# Recognition of a cyanobacterial SUI1 domain by a nanobody

The target, a SUI1 domain-containing protein from Cyanobacteriota: MGKGGWQEFSAAASTARPAAAEAGAAAPLPQQRVRVQRTKAGKGGKTVTAITGLEISDADARALLKRLKATAGSGGTLKNGVIELQGDQVTTCLETLTAEGFRPRQAGG

The starting binder, a nanobody (VHH): QLQLVESGGGLVQAGGSMRLSCAASRNVAWYINGWHRQAPGKQRELVAKIEDGITDYADSVKGRFTISRDNTKNTVYLQMNSLKVEDTAVYYCAAITRVFGLEYWGQGTQVTVSS

Backbone model:
Amino acid sequence: MGKGGWQEFSAAASTARPAAAEAGAAAPLPQQRVRVQRTKAGKGGKTVTAITGLEISDADARALLKRLKATAGSGGTLKNGVIELQGDQVTTCLETLTAEGFRPRQAGG
Amino acid sequence: QLQLVESGGGLVQAGGSMRLSCAASRNVAWYINGWHRQAPGKQRELVAKIEDGITDYADSVKGRFTISRDNTKNTVYLQMNSLKVEDTAVYYCAAITRVFGLEYWGQGTQVTVSS
């Protein structure tokens, strides 16, 4: 709890932080060339959805992955700056990334 | 780009009620939503916010103001009851992204409470 009234709460709350892009992004989020691609990966050719082109810190990428997994209801990994979700999650990824301020594009099929 | 458009402001007598609406160009559930206000000569202040159904309010409006949202209409509301002259301000709808904390703001709507 901050000191004082609502103003102090606002300053100390989650909204008091400057944009996370300022803290952890190399380029403004909408300028990053983010691609979302559904592919077959691994043994058995299971469908996965990959997000590439992120220019954000590892910490921000892990937070984004956590949000994407929760939204998609699926597993996922982060490796070498690439987020991979189990299944066909293209729509979910495009919507979530767009809501977070990126301008993602679907790549491939 | 999230666009927010406020409506419902105007002139109201002290003790009266007014409901502000904030139409969003995207699903409001993707964001933390809030209402802020700025009275003449004062700094903008957060008066109400909603995140995942959990609401919070400035002490000065608790019990009188209610924030809500309708995800099917992409609209956020502020119900203001028992209005006081000191509630006179420009009210702004705001949305904040959940991971990166980017802020989007409406143009504001004037609320004037007359005695």
């Amino acid at each position: 709890m901050g000191k004082g009234g609502w103003q102090e709460f606002s300053a100390a709350a989650s909204t008091a932080r400057p944009a996370a892009a300022e803290a952890g992004a190399a380029a403004p989020l909408p300028q990053q060339r983010v691609r979302v691609q559904r592919t077959k990966a691994g043994k058995g050719g299971k469908t996965v959805t990959a997000i590439t082109g992120l220019e954000i810190s590892d910490a921000d990428a892990r937070a984004l992955l956590k949000r994407l997994k929760a939204t998609a209801g699926s597993g996922g990994t982060l490796k070498n700056g690439v987020i991979e979700l189990q299944g066909d999650q293209v729509t979910t990824c495009l919507e979530t990334l767009t809501a977070e301020g990126f301008r993602p594009r679907q790549a491939g099929g | 780009q999230l666009q927010l458009v406020e409506s419902g402001g105007g002139l109201v007598q002290a003790g009266g009620s007014m409901r502000l609406s904030c139409a969003a160009s995207r699903n409001v559930a993707w964001y933390i939503n809030g209402w802020h206000r700025q009275a003449p000569g004062k700094q903008r202040e957060l008066v109400a916010k909603i995140e995942d159904g959990i609401t919070d309010y400035a002490d000065s409006v608790k019990g009188r103001f209610t924030i809500s949202r309708d995800n099917t209409k992409n609209t956020v509301y502020l119900q203001m009851n028992s209005l006081k002259v000191e509630d006179t301000a420009v009210y702004y709808c705001a949305a904040i992204t959940r991971v990166f904390g980017l802020e989007y703001w409406g143009q504001g709507t004037q609320v004037t409470v007359s005695s």

Residues are numbered sequentially along each chain, without an antibody numbering scheme. The site has a largely helical face, where the target's nonpolar L29, I56, A63, L64, A99 and F102 lie among the charged D60, R67, E95 and E100. It also takes in the target's N-terminal loop, which presents the aromatic W6 and F9 and the acidic E8.

All structures and outcomes here are predictions from a structural model and have not been measured. Each variant is compared with the template, the best design up to that point, and every mutation is in the binder.

## 1. Position 97

Binding is modelled for T to L at position 97, which hurts it severely. In the template, this CDR3 threonine lies against target E100 and hydrogen-bonds to it. Leucine has no hydroxyl, and the variant has no reliable placement on the target, which suggests that the polar contact helps to seat the loop.

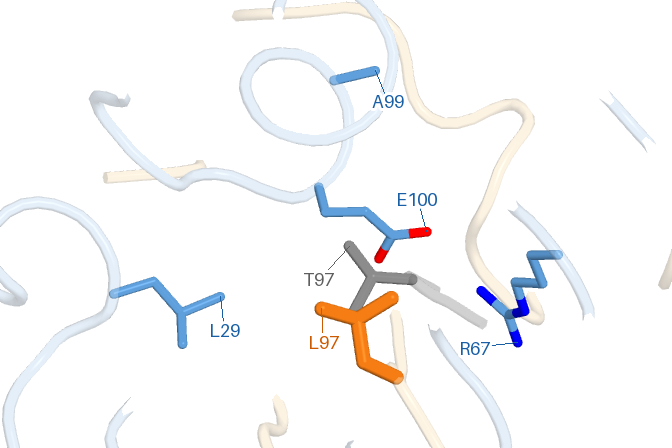
T to L at position 97, with the old side chain in gray, the new one in orange, and target L29, R67, A99 and E100 in blue. Only one of the repeated predictions is pictured each time, with dashes for its possible hydrogen bonds; the text counts only contacts that most of the models share.

## 2. Positions 49, 58 and 97

In the variant with K to V at position 49, A to P at position 58 and T to G at position 97, predicted recognition is poorer. Binder K49 rests on target F9 and binder A58 grazes target W6, but their replacements cannot be located with confidence. Glycine also lacks the hydroxyl for target E100, one possible cause.

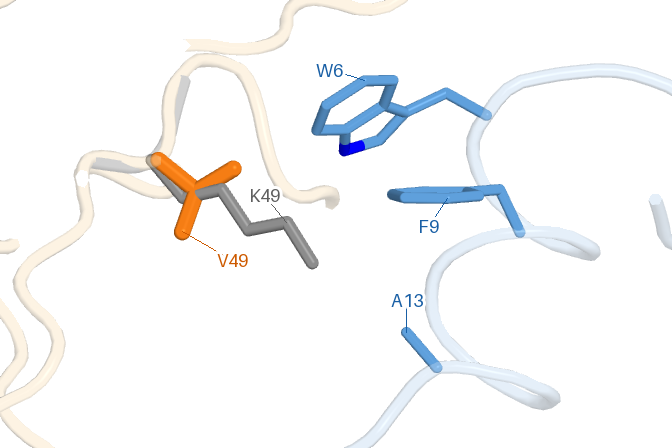
K to V at position 49, overlaid on the template's pose, with target W6, F9 and A13.

## 3. Positions 56 and 99

D to Y at position 56 with V to W at position 99 is computed to be unfavorable. Binder D56 meets target W6 and F9, while binder V99 fits among target A63, L64, R67 and E100. The new arrangement is uncertain. Tryptophan may be too large for the valine's niche, although the tyrosine could share the blame.

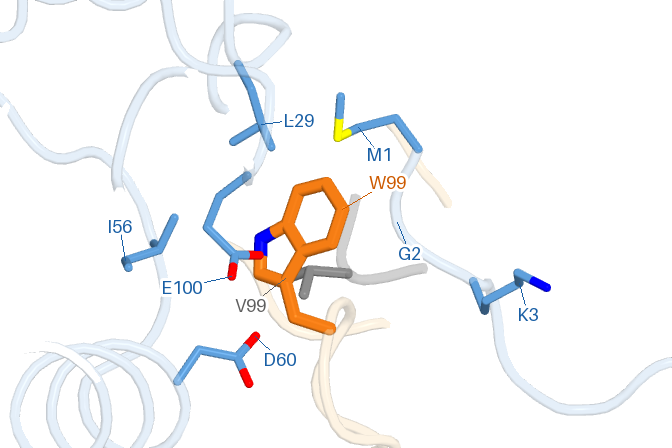
V to W at position 99, with target residues including L29, I56, D60 and E100.

## 4. Position 100

Under F to L at position 100, predicted affinity moves downward. The binder's ring lies against target L29, I56, D60, E100 and F102, and with leucine no clear binding mode emerges. Since leucine is also hydrophobic, the size and flat aromatic face of phenylalanine probably matter.

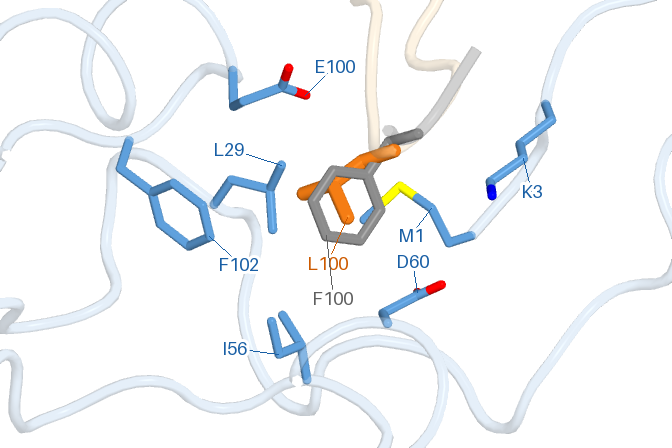
F to L at position 100, with target L29, I56, D60, E100 and F102.

## 5. Positions 31, 100 and 101

The variant with Y to N at position 31, F to I at position 100 and G to L at position 101 performs worse than the template in the model. Binder Y31 covers target A99, while binder G101 has no lasting partner. The variant's placement is unresolved, and the loss of both contacting rings is a plausible reason for the decline.

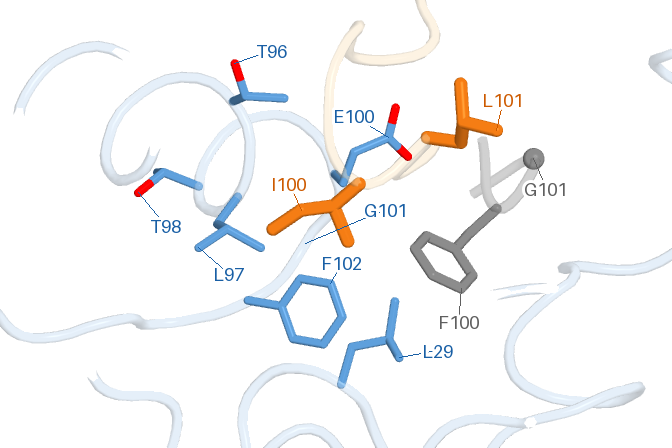
F to I at position 100 and G to L at position 101, overlaid on the template's pose, with target L29, E100 and F102.

## 6. Position 97

For T to F at position 97, expected affinity falls. The threonine's hydrogen bond to target E100 is no longer possible, and the complex is poorly defined. As with leucine, nonpolar bulk seems a poor substitute for a small donor beside a carboxylate.

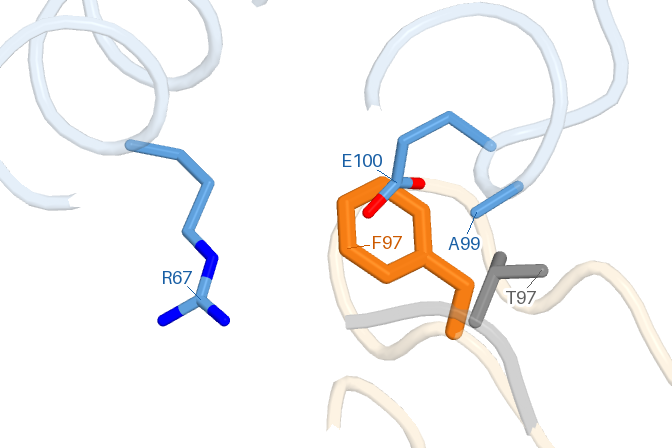
T to F at position 97, overlaid on the template's pose, with target R67, A99 and E100.

## 7. Positions 26 and 57

Binding is modelled for R to K at position 26 and Y to F at position 57, which together hurt it. Binder R26 leans on target T98, and binder Y57 only brushes target W6. Both mutations are conservative, and with no dependable structure for the variant, the contacts do not explain the loss.

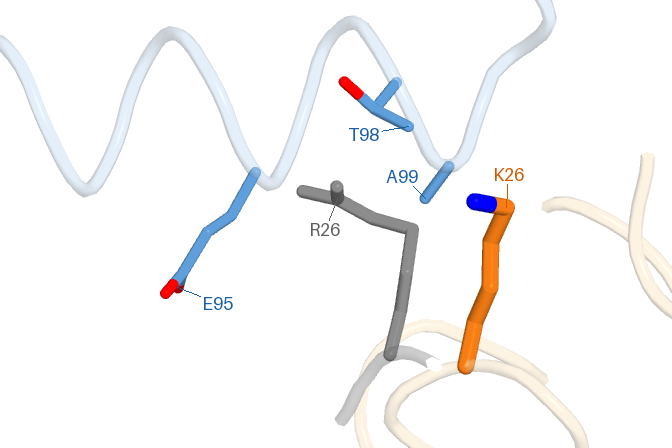
R to K at position 26, with target E95, T98 and A99.

## 8. Positions 30, 56 and 96

In the variant with W to L at position 30, D to T at position 56 and I to K at position 96, predicted recognition is far better. In CDR1, leucine keeps the tryptophan's contacts with target E95 and A99 but gives up T71. In CDR2, threonine only skims target F9, where aspartate lay against W6 and F9. In CDR3, lysine reaches target W6, whereas isoleucine had no steady partner.

Removing an acid and adding a base may also suit a target loop that carries E8, but no single mutation can be credited. This variant becomes the template.

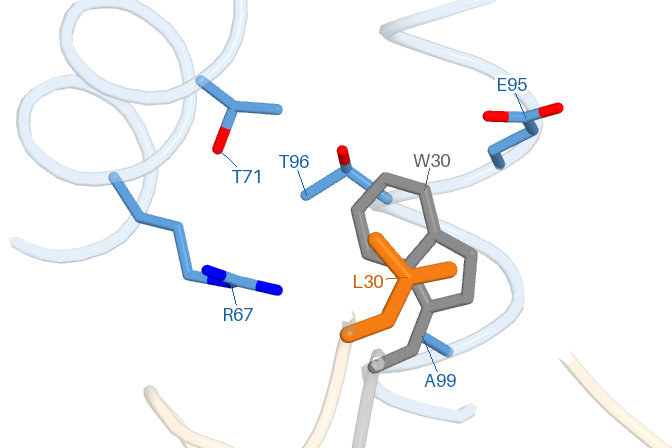
W to L at position 30, with target T71, E95 and A99.

## 9. Positions 56, 98 and 100

The combination of T to N at position 56, R to L at position 98 and F to I at position 100 is computed to be strongly unfavorable. In the template, binder T56 has only a light contact, and binder R98 lies along target R67. The variant finds no convincing fit. Losing the ring at position 100 probably contributes, as variant 4 suggests.

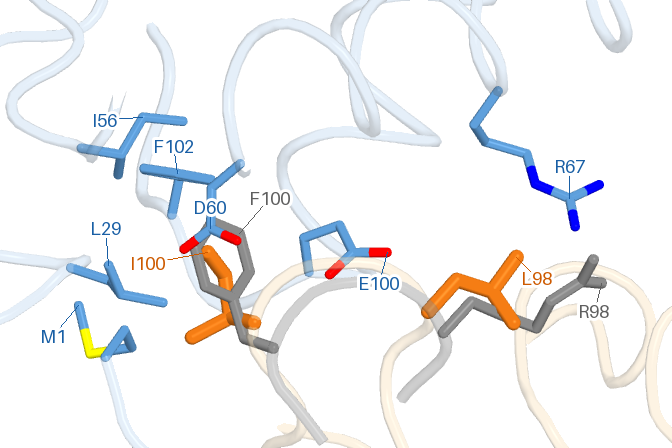
F to I at position 100 and R to L at position 98, with target L29, I56, R67, E100 and F102.

## 10. Positions 96 and 98

Under K to N at position 96 and R to Y at position 98, predicted affinity moves sharply downward, and the binding mode becomes uncertain. Asparagine may be too short to reproduce the lysine's contact with target W6, or a rigid tyrosine may fit badly beside target R67. The two effects cannot be separated.

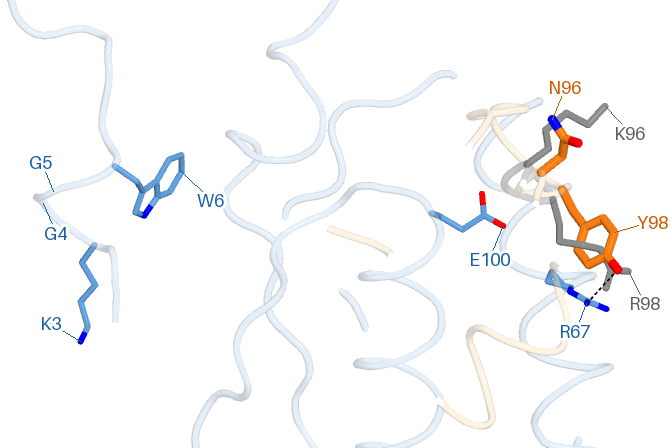
R to Y at position 98 and K to N at position 96, with target W6, R67 and E100.

## 11. Positions 31, 49 and 99

The variant with Y to M at position 31, K to V at position 49 and V to S at position 99 is predicted to perform far worse than the template. Its geometry is unresolved. Binder K49 now forms a salt bridge with target E8, which valine cannot make, and serine offers little nonpolar surface to target A63 and L64. Either loss could matter, as could the change over target A99.

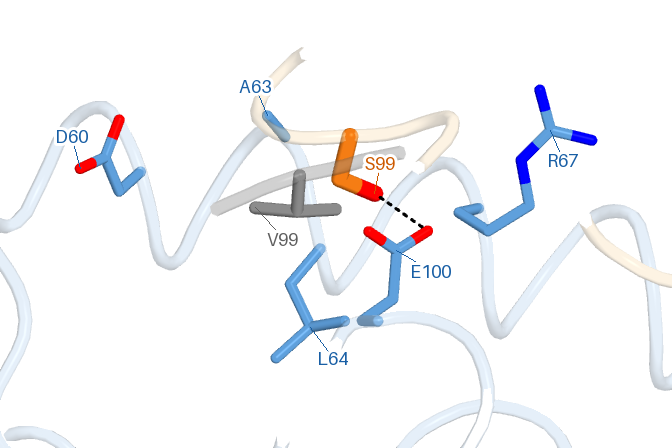
V to S at position 99, with target A63, L64, R67 and E100.

## 12. Positions 49 and 98

For K to R at position 49 with R to A at position 98, expected affinity stays about level. Binder R49 preserves the salt bridge to target E8 and lies against F9 in place of W6. Binder A98 still touches target R67 and keeps the backbone hydrogen bond to target E100, without the former meeting of like charges. The binder also shifts, so gains and losses may cancel. Neither mutation is carried forward.

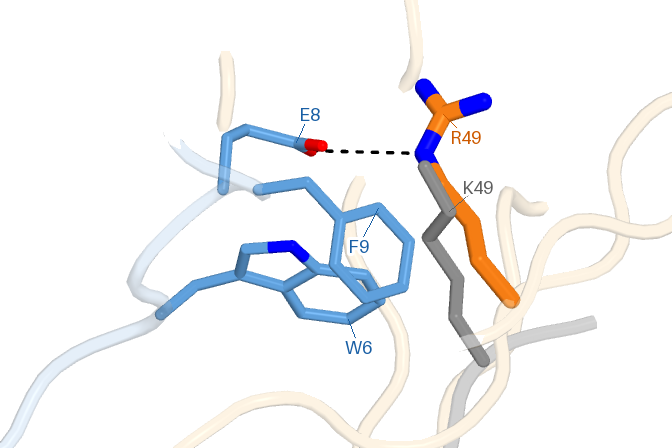
K to R at position 49, with target W6, E8 and F9.

## 13. Position 99

Binding is modelled for V to I at position 99, which hurts it. Isoleucine retains the contacts with target A63 and E100, including the backbone hydrogen bond, but loses those with L64 and R67. A single extra methylene apparently keeps the side chain from settling against the helix.

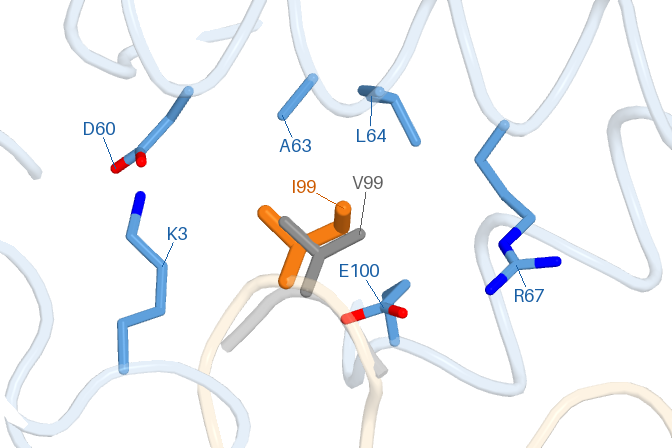
V to I at position 99, with target A63, L64, R67 and E100.

## 14. Positions 98 and 100

In the variant with R to P at position 98 and F to I at position 100, predicted recognition is much poorer. Both original residues make backbone hydrogen bonds to target E100, and the variant cannot be placed reliably. Proline lacks an amide hydrogen and constrains the loop, which may compound the loss of the ring.

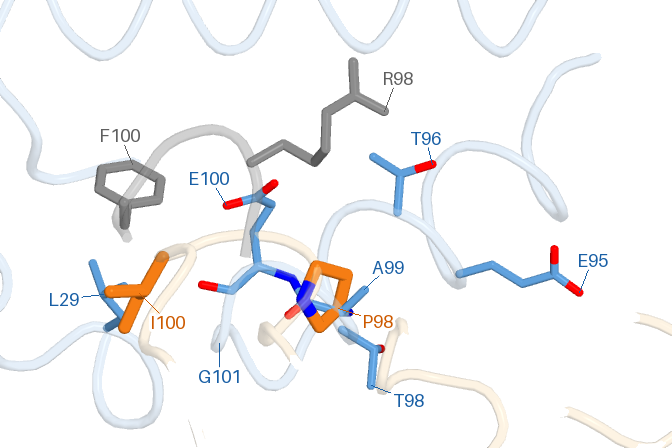
F to I at position 100 and R to P at position 98, overlaid on the template's pose, with target L29, A99 and E100.

## 15. Positions 26, 31 and 51

Together, R to T at position 26, Y to M at position 31 and E to Q at position 51 have essentially no computed effect. Threonine drops a faint contact with target T98, methionine still covers target A99, and position 51 grazes target E8 instead of K3. As the binder shifts, its I32 and H36 move from target W6 to F9, and its T56 gains W6 while its K49 loses it. These exchanges appear to balance, and the template is unchanged.

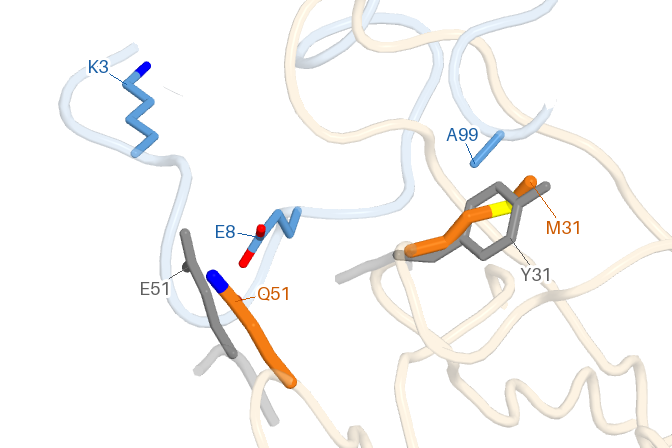
Y to M at position 31 and E to Q at position 51, with target K3, E8 and A99.

## 16. Positions 33, 99 and 100

Under N to W at position 33, V to R at position 99 and F to M at position 100, predicted affinity drops steeply. Binder N33 only just reaches target W6, whereas binder V99 and F100 are closely engaged. No trustworthy complex results. A long cation would probably fit poorly in the valine's niche beside target R67, and methionine lacks the phenylalanine's flat face.

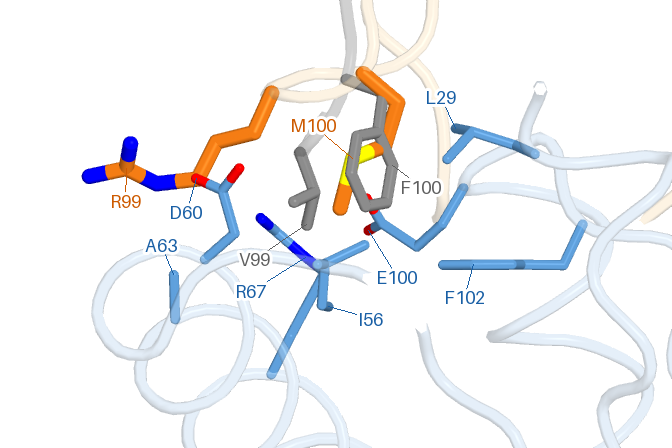
F to M at position 100 and V to R at position 99, with target L29, I56, A63, R67 and F102.

## 17. Position 98

The variant with R to M at position 98 performs better than the template in the model. Methionine keeps both the contact with target R67 and the backbone hydrogen bond to target E100, but brings no positive charge. Relief of repulsion with packing preserved is the likely reason.

Alanine, leucine, tyrosine and proline also remove this charge, in variants that bring no gain. Each comes with other mutations, so either their shape or their companions may mask the benefit. The methionine variant becomes the template.

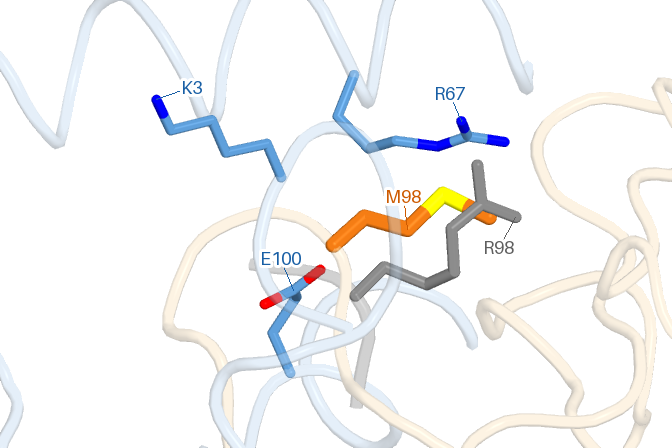
R to M at position 98, with target K3, R67 and E100.

## 18. Positions 29 and 33

For A to R at position 29 with N to M at position 33, expected affinity rises. The alanine has no steady partner, while arginine lightly touches target T71 and E95. Methionine brushes target W6 much as asparagine does. A positive charge near target E95 may help, but such slight contacts do not fully explain the gain. Both mutations enter the template.

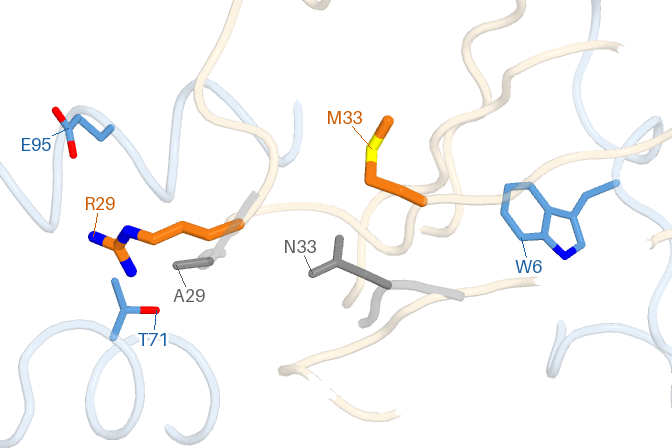
A to R at position 29 and N to M at position 33, with target W6, T71 and E95.

## 19. Positions 94, 99 and 101

Binding is modelled for A to Y at position 94, V to G at position 99 and G to A at position 101, which together hurt it severely. The variant's orientation is uncertain. Binder A94 sits against target W6, where tyrosine may cause crowding, and glycine removes the side chain that meets target A63, L64 and R67. Binder G101 has no steady contact to lose. The template stands.

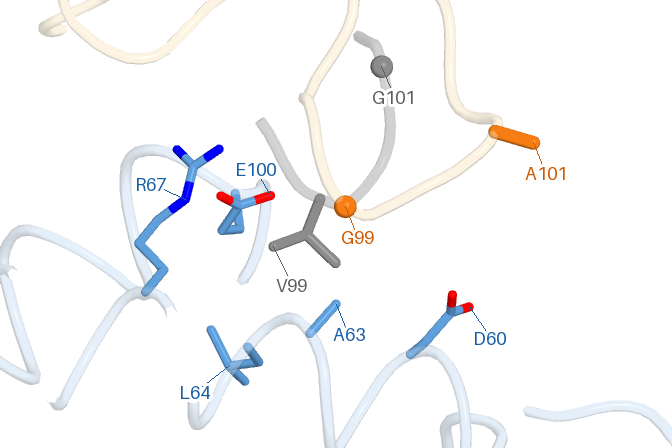
V to G at position 99 and G to A at position 101, with target A63, L64, R67 and E100.

## What the target asks of a binder

The best design overall is variant 18, predicted to bind far better than the start. It differs from the start by carrying R29, L30, M33, T56, K96 and M98, and its interface is modelled with confidence.

Its sequence: QLQLVESGGGLVQAGGSMRLSCAASRNVRLYIMGWHRQAPGKQRELVAKIEDGITTYADSVKGRFTISRDNTKNTVYLQMNSLKVEDTAVYYCAAKTMVFGLEYWGQGTQVTVSS

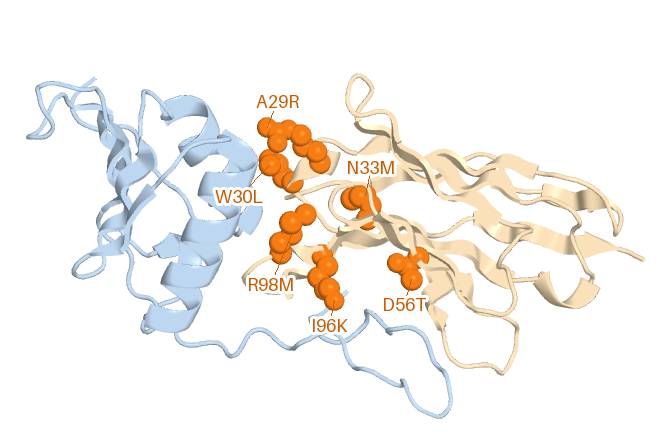
The whole final complex, with the target in pale blue, the binder in pale orange and the side chains that differ from the start as orange spheres.

The predictions favor a CDR3 organized around target E100, which takes hydrogen bonds from binder T97 and from the backbone of positions 98 to 100. The preferred side chains are a small hydroxyl-bearing threonine at 97, a neutral, flexible methionine at 98 beside target R67, a compact valine at 99, and a phenylalanine at 100 against target L29, I56 and F102.

At the target's N-terminal loop, they favor packing combined with positive charge. Binder I32, H36, L46, A94, E103 and W105 gather around target W6, while binder K49 and K96 form salt bridges with target E8. Parts of CDR1 appear more tolerant: leucine at 30 and either tyrosine or methionine at 31 cover target A99.

The predictions argue against nonpolar bulk at 97, a positive charge at 98, even a modest enlargement at 99, and loss of the ring at 100. Proline at 98 and very small residues at 99 also look unfavorable, although they appear only alongside other mutations.